Reading the interface of a minibinder against a response regulator domain

A methionine sits on a helix of the target, offering a hydrophobic side chain amid acidic neighbors. The target is a response regulatory domain-containing protein from a candidate-phyla bacterium, and the binder is an 82-residue minibinder that meets it with two helices. All structures and changes in binding here come from computation, not measurement.

Target sequence: MRPGILIIEDDDDAREVLQMSLEAEGQSVRVAANGDDGIALAAASRPDVVFIDLGLPGLDGFEVARRLRALLGTSVRLIALTGHGRTEDREATAAAGFDGHLMKPIGADAIIALLAA

Starting binder: GREAERRRRQRRNEALDAQSDAAEEAFQARSGALAAAAREAAGRSDERELRRIRGDVPDFTRRYERLKRRFARKREEIRREQ

A model of the two together, with the target as the first chain:
């Protein structure tokens, strides 16, 4: 059974392209355009891995991660999507409950490789 | 300055090209996979699978066409800034 993937990304193009690319690879993926919708969807679908853009407007990606960790515990992998040129902040992402990170722009191949690890 | 602005526009164009290429690649891969699956299902007279495949095609096609329109609009916007 393929892992459940949730992607929380406010950029419509990035979100939709990544969704299409993962679907073409046979992955089961859900997407949300903002943190609140992402949290609601995670509660309903209980994904195996959530990719969270740190640069979300409104409810930021760190707060989303904290809420998802509280909601889902250790059964979920939380992966931060970091912006171009950012050398984040590993302590802050770990403190928020992230298990790893990927640097944008993110392709399906990077996600699939991360899932295989 | 003008050089910094030119570099920013170039990066935007490159990112847009990469997104467009990825979307087209995903669309072509999905189209090919569905066509192959349809041929297989037809060969074994699996009408349920054929209906499922036929239902999938219009949706992913509409999503791809919507993305193409957005990419075209963004390219025009960048061009106007020059």
């Amino acid at each position: 059974m393929r892992p459940g993937i949730l992607i929380i990304e406010d950029d419509d193009d990035a979100r939709e392209v990544l969704q299409m690319s993962l679907e073409a690879e046979g992955q089961s993926v859900r997407v949300a355009a903002n943190g609140d919708d992402g949290i609601a969807l995670a509660a309903a679908s209980r994904p195996d891995v959530v990719f969270i853009d740190l640069g979300l407007p409104g409810l930021d990606g760190f707060e989303v991660a904290r809420r998802l960790r509280a909601l889902l515990g250790t059964s979920v992998r939380l992966i931060a999507l970091t912006g171009h040129g950012r050398t984040e902040d590993r302590e802050a992402t770990a403190a928020a409950g992230f298990d790893g990170h990927l640097m944008k722009p993110i392709g399906a191949d990077a996600i699939i490789a991360l899932l295989a690890a | 300055g003008r050089e910094a602005e030119r570099r920013r526009r170039q990066r935007r164009n490159e990112a847009l090209d990469a997104q467009s290429d990825a979307a087209e690649e995903a669309f072509q891969a999905r189209s090919g996979a569905l066509a192959a699956a349809a041929r297989e299902a037809a060969g074994r007279s699996d009408e349920r699978e054929l209906r499922r495949i036929r239902g999938d095609v219009p949706d992913f096609t509409r999503r791809y066409e919507r993305l193409k329109r957005r990419f075209a609009r963004k390219r025009e916007e960048i061009r106007r800034e020059q």

At the start, binder Ala26 and Tyr64 touch that methionine, target Met20, while binder Arg63, Arg70 and Lys74 form salt bridges with nearby acids. Each candidate edits the best design so far.

What does Ala29Arg/Arg30Met/Val57Ala do to the starting design?

Prediction: It is predicted to improve binding, and all three edits are carried forward. Binder Ala29 only grazes target Ala24, whereas arginine packs there and forms a salt bridge with target Glu25. Binder position 30 trades a hydrogen bond to the backbone of target Glu23 for packing against target Glu23 and Ala24. Position 57 makes no steady contact, and no edit can be credited alone.

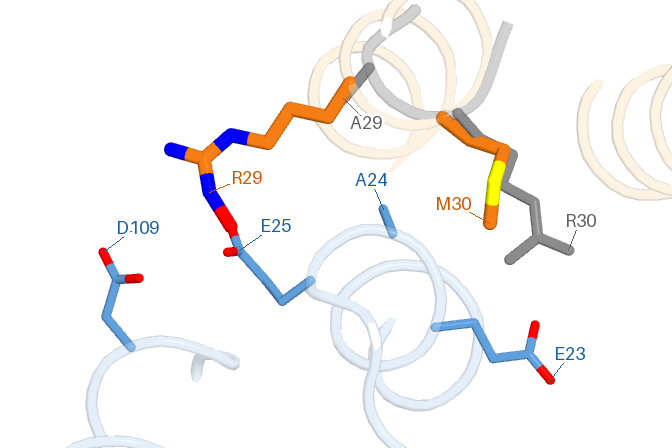
Arg30Met and Ala29Arg near target Glu23, Ala24 and Glu25, with old side chains gray, new ones orange and target residues blue. Only one of the repeated predictions is pictured each time, with dashes for its possible hydrogen bonds; only those that persist from model to model count as bonds in the text.

How does Ala26Ser/Phe60Arg/Phe71Tyr fare?

Prediction: This candidate is predicted to bind far worse, and cannot be placed reliably. The original side chains rest on target Met20, Ser21 and Asp13. Every replacement is more polar, which may spoil that packing.

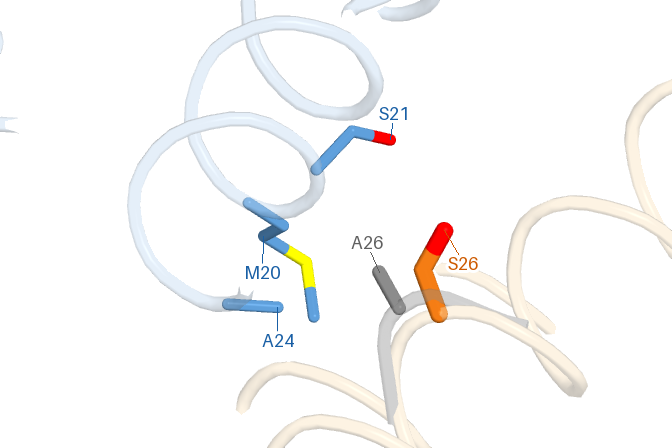
Ala26Ser, overlaid on the earlier pose, beside target Met20, Ser21 and Ala24.

What follows from Arg63Lys/Leu67Asn/Phe71Asn?

Prediction: The edits are predicted to destabilize the complex greatly, leaving its geometry uncertain. Lysine keeps the charge that pairs with target Glu23, but the small polar asparagines probably cannot reproduce the packing against target Asp13, Glu16 and Val17.

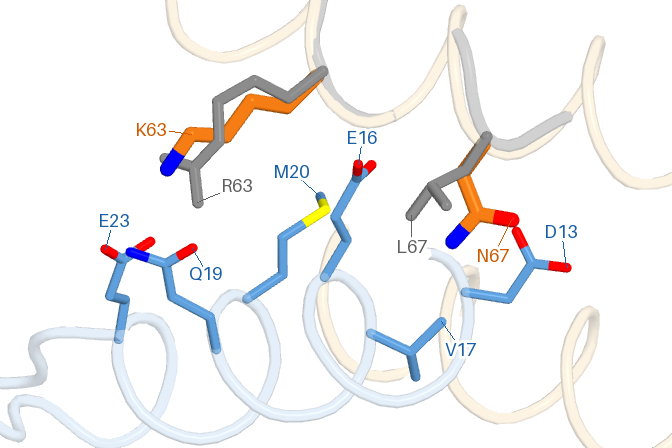
Leu67Asn and Arg63Lys, overlaid on the earlier pose, near target Glu16, Val17, Met20 and Glu23.

How does Phe27His compare?

Prediction: Binding is predicted to stay about the same, and the edit is not kept. Neither ring steadily touches the target from this spot on the binder's first helix.

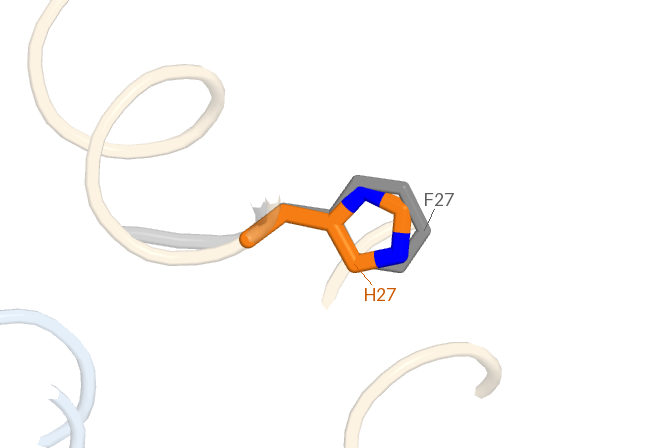
Phe27His, with no target residue close enough to draw.

What happens with Arg29Tyr?

Prediction: It is predicted to impair binding severely. Tyrosine reaches target Ala108 but gives up the packing on target Ala24 and Glu25 and the salt bridge to the latter. Binder Arg66 also loses its bridge to target Glu16, so lost charge pairing is a likely cause.

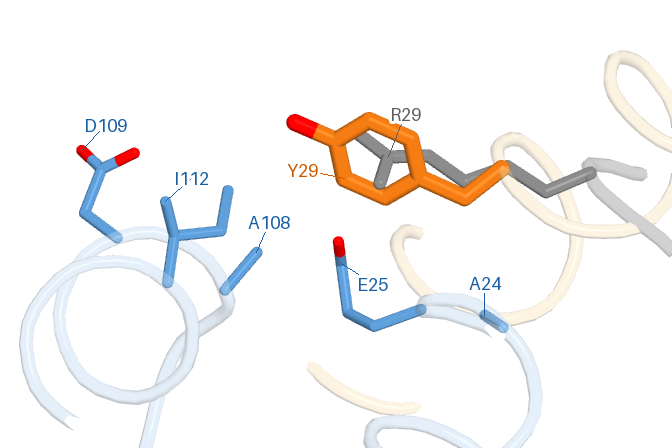
Arg29Tyr among target Ala24, Glu25 and Ala108.

What is the effect of Gln19Glu?

Prediction: This candidate is predicted to bind better and becomes the best design so far. The glutamine, on the binder's first helix, brushes target Asp11, Asp13, Ala14 and Val17. Glutamate puts a negative charge near both aspartates, which would normally repel. Elsewhere, binder Ala18 and Ala22 settle onto target Pro105 and binder Glu25 hydrogen-bonds to the backbone of target Ala108, while salt bridges to target Glu16 are lost. A shifted fit may contribute, but the local contacts do not explain the gain.

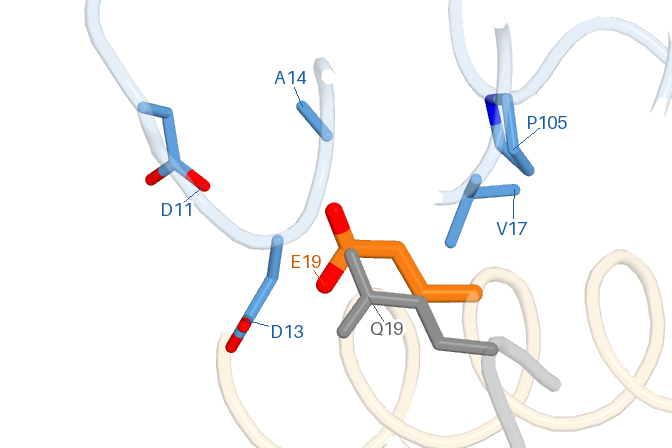
Gln19Glu near target Asp11, Asp13 and Pro105.

Where does Glu19Ser leave the design?

Prediction: It is inferior by the computed score, so binder Glu19 stays. Serine removes the apparent repulsion but only skims target Val17. The new Pro105 packing and Ala108 hydrogen bond to the target disappear, which may be part of the cost.

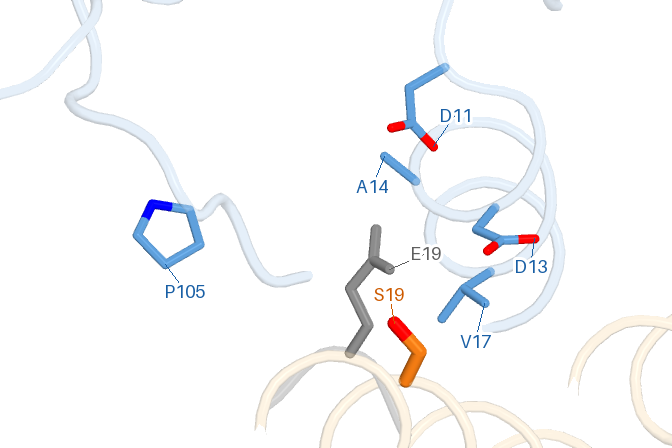
Glu19Ser near target Asp11, Asp13 and Val17.

What comes of Phe27His/Asp56Glu/Phe71Leu?

Prediction: Modelled binding is essentially unchanged, and the edits are left behind. Leucine lies against target Asp13 as phenylalanine does, suggesting that binder position 71 needs no aromatic ring. The other two positions have no steady target contact.

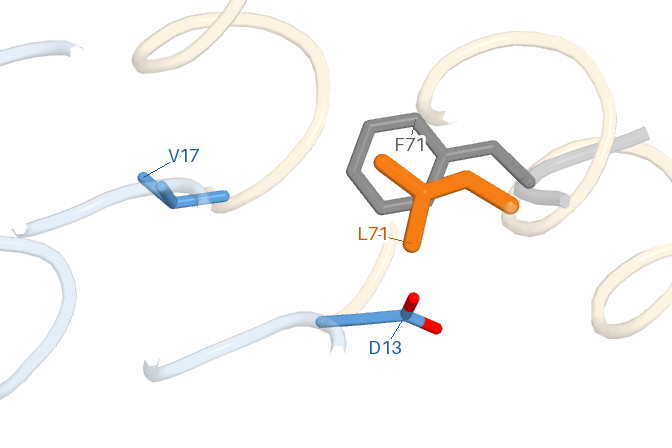
Phe71Leu beside target Asp13 and Val17.

How does the complex respond to Ala26Trp?

Prediction: The edit is predicted to destabilize it strongly, and no trustworthy pose emerges. Binder Ala26 nestles against target Met20 and Ser21, where there is probably no room for tryptophan.

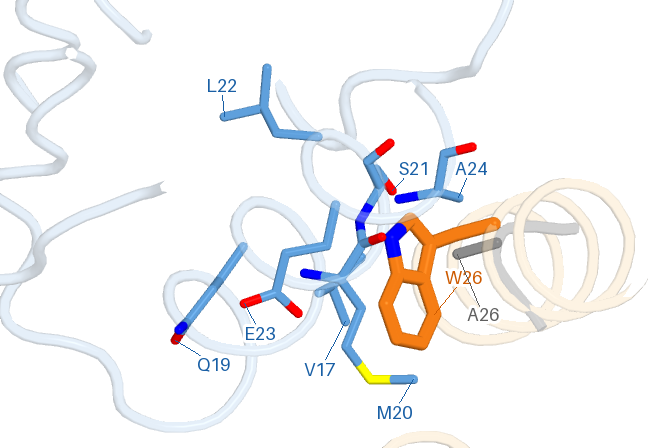
Ala26Trp, overlaid on the earlier pose, near target Val17, Met20, Ser21 and Ala24.

What about Ala18Tyr/Arg63His/Arg70Tyr?

Prediction: The candidate is far inferior by the computed score, with no dependable placement. Binder Arg63 bridges to target Glu16 and Glu23, and binder Arg70 to target Asp13. Largely neutral replacements would forfeit those pairs, and tyrosine at position 18 might also crowd target Pro105.

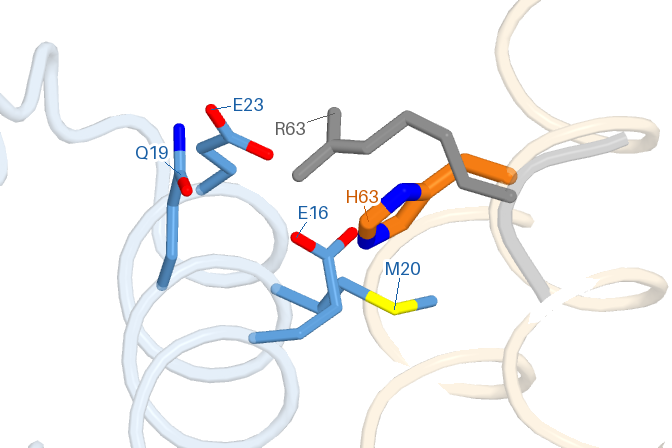
Arg63His, overlaid on the earlier pose, near target Glu16, Met20 and Glu23.

How does Ala26Gly/Tyr64Asn/Arg70Gln perform?

Prediction: It is predicted to bind much worse, and its pose is unresolved. Binder Ala26 and Tyr64 both touch target Met20 in the best design so far. Thinner packing there, a helix loosened by glycine, or loss of the bridge to target Asp13 could each be responsible.

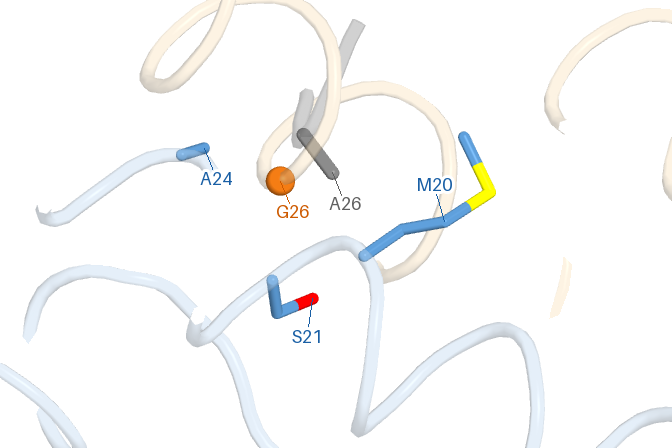
Ala26Gly, overlaid on the earlier pose, beside target Met20 and Ser21.

What does Gly1Ser/Glu19Gln/Asp46Ala do?

Prediction: Together the edits are predicted to impair binding greatly. Binder positions 1 and 46 lie in loops without steady target contact, and the restored glutamine only brushes the target around Asp11, Asp13 and Pro105. The result agrees with the earlier preference for glutamate, but the contacts do not explain it, and the loop edits may contribute.

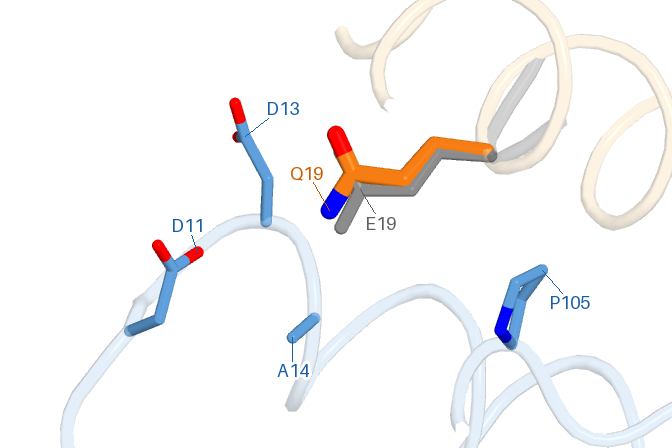
Glu19Gln near target Asp11, Asp13, Ala14 and Pro105.

What results from Glu25Trp/Ala26Val/Tyr64Met?

Prediction: This set is predicted to destabilize the complex severely, yielding no credible arrangement. It removes the binder glutamate that hydrogen-bonds to target Ala108 and alters the packing around target Met20. Branched valine may fit poorly where alanine sits, though the edits cannot be separated.

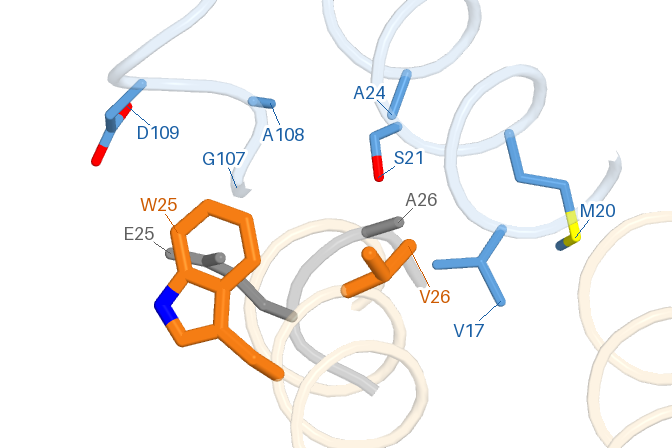
Ala26Val and Glu25Trp near target Met20, Ser21 and Ala108.

How does Leu67Asp fare?

Prediction: The candidate is predicted to bind far worse and finds no reliable pose. Leucine, on the binder's second helix, covers target Asp13 and Val17. Aspartate would take away that hydrophobic cover and bring negative charge to an acidic patch.

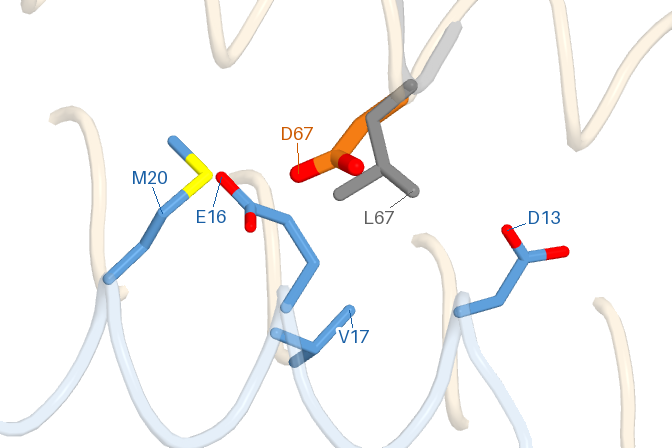
Leu67Asp, overlaid on the earlier pose, near target Asp13, Glu16 and Val17.

What is the effect of Tyr64Ile?

Prediction: By the computed score, it is greatly inferior. Both side chains touch target Met20, so the contacts alone do not explain the drop. A flat aromatic ring may suit methionine's sulfur better than a shorter, branched side chain does.

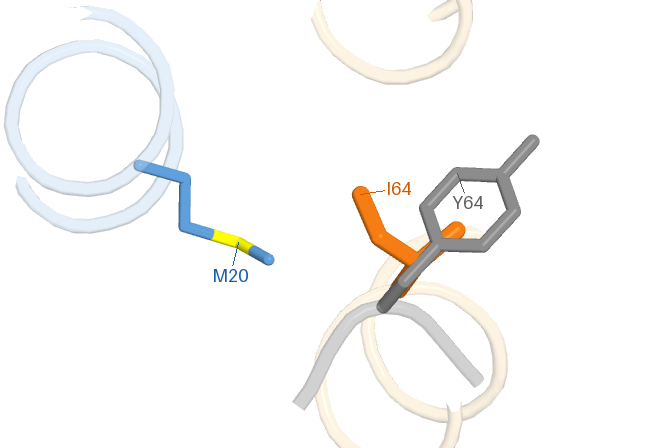
Tyr64Ile beside target Met20.

What happens with Glu5Ala?

Prediction: Computed binding holds about level, and the edit is not adopted. This position, early in the binder's first helix, has no lasting target contact with either side chain.

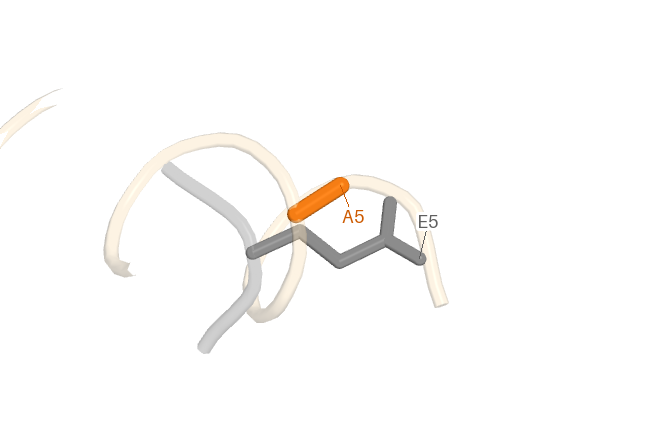
Glu5Ala, with no target residue near enough to show.

How does Arg12Glu compare?

Prediction: It is predicted to make little difference to binding and is not kept. Neither side chain engages the target steadily, and a new contact between binder Ala15 and target His84 brings no evident benefit.

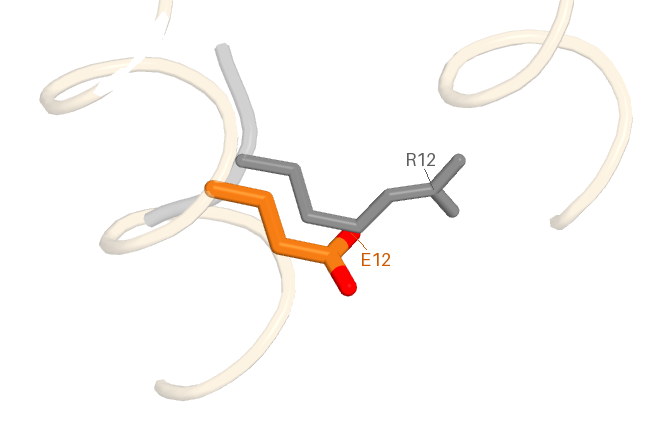
Arg12Glu, with no target residue within drawing range.

The best design overall carries Gln19Glu/Ala29Arg/Arg30Met/Val57Ala. It is predicted to bind far better than the start, with a confidently modelled interface.

Final binder: GREAERRRRQRRNEALDAESDAAEEAFQRMSGALAAAAREAAGRSDERELRRIRGDAPDFTRRYERLKRRFARKREEIRREQ

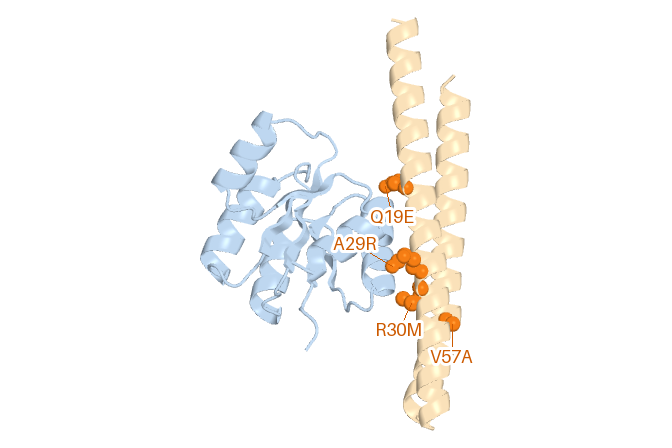
The final complex, with the target pale blue, the binder pale orange and side chains that differ from the start as orange spheres.

The predictions favor a snug hydrophobic center around target Met20, made of a small alanine at binder position 26 and aromatic side chains at 60 and 64, with binder Leu67 covering target Val17. Single edits support the choices at 26, 64 and 67, while the case for binder Phe60, and for binder Met30 against target Glu23 and Ala24, rests on grouped edits and contacts. Binder position 71 appears to accept phenylalanine or leucine.

Around that center, they favor positive side chains: binder Arg29 for target Glu25, binder Arg63 for target Glu16 and Glu23, and binder Arg70 and the untested Lys74 for target Asp13. Binder position 19 is an exception, preferring glutamate to glutamine or serine despite its acidic neighbors. Nearby, binder Ala18 and Ala22 meet target Pro105, and binder Glu25 reaches the backbone of target Ala108. The predictions argue against bulk at binder position 26, tyrosine at 29, isoleucine at 64, an acid at 67, and combinations that strip away packing or salt bridges.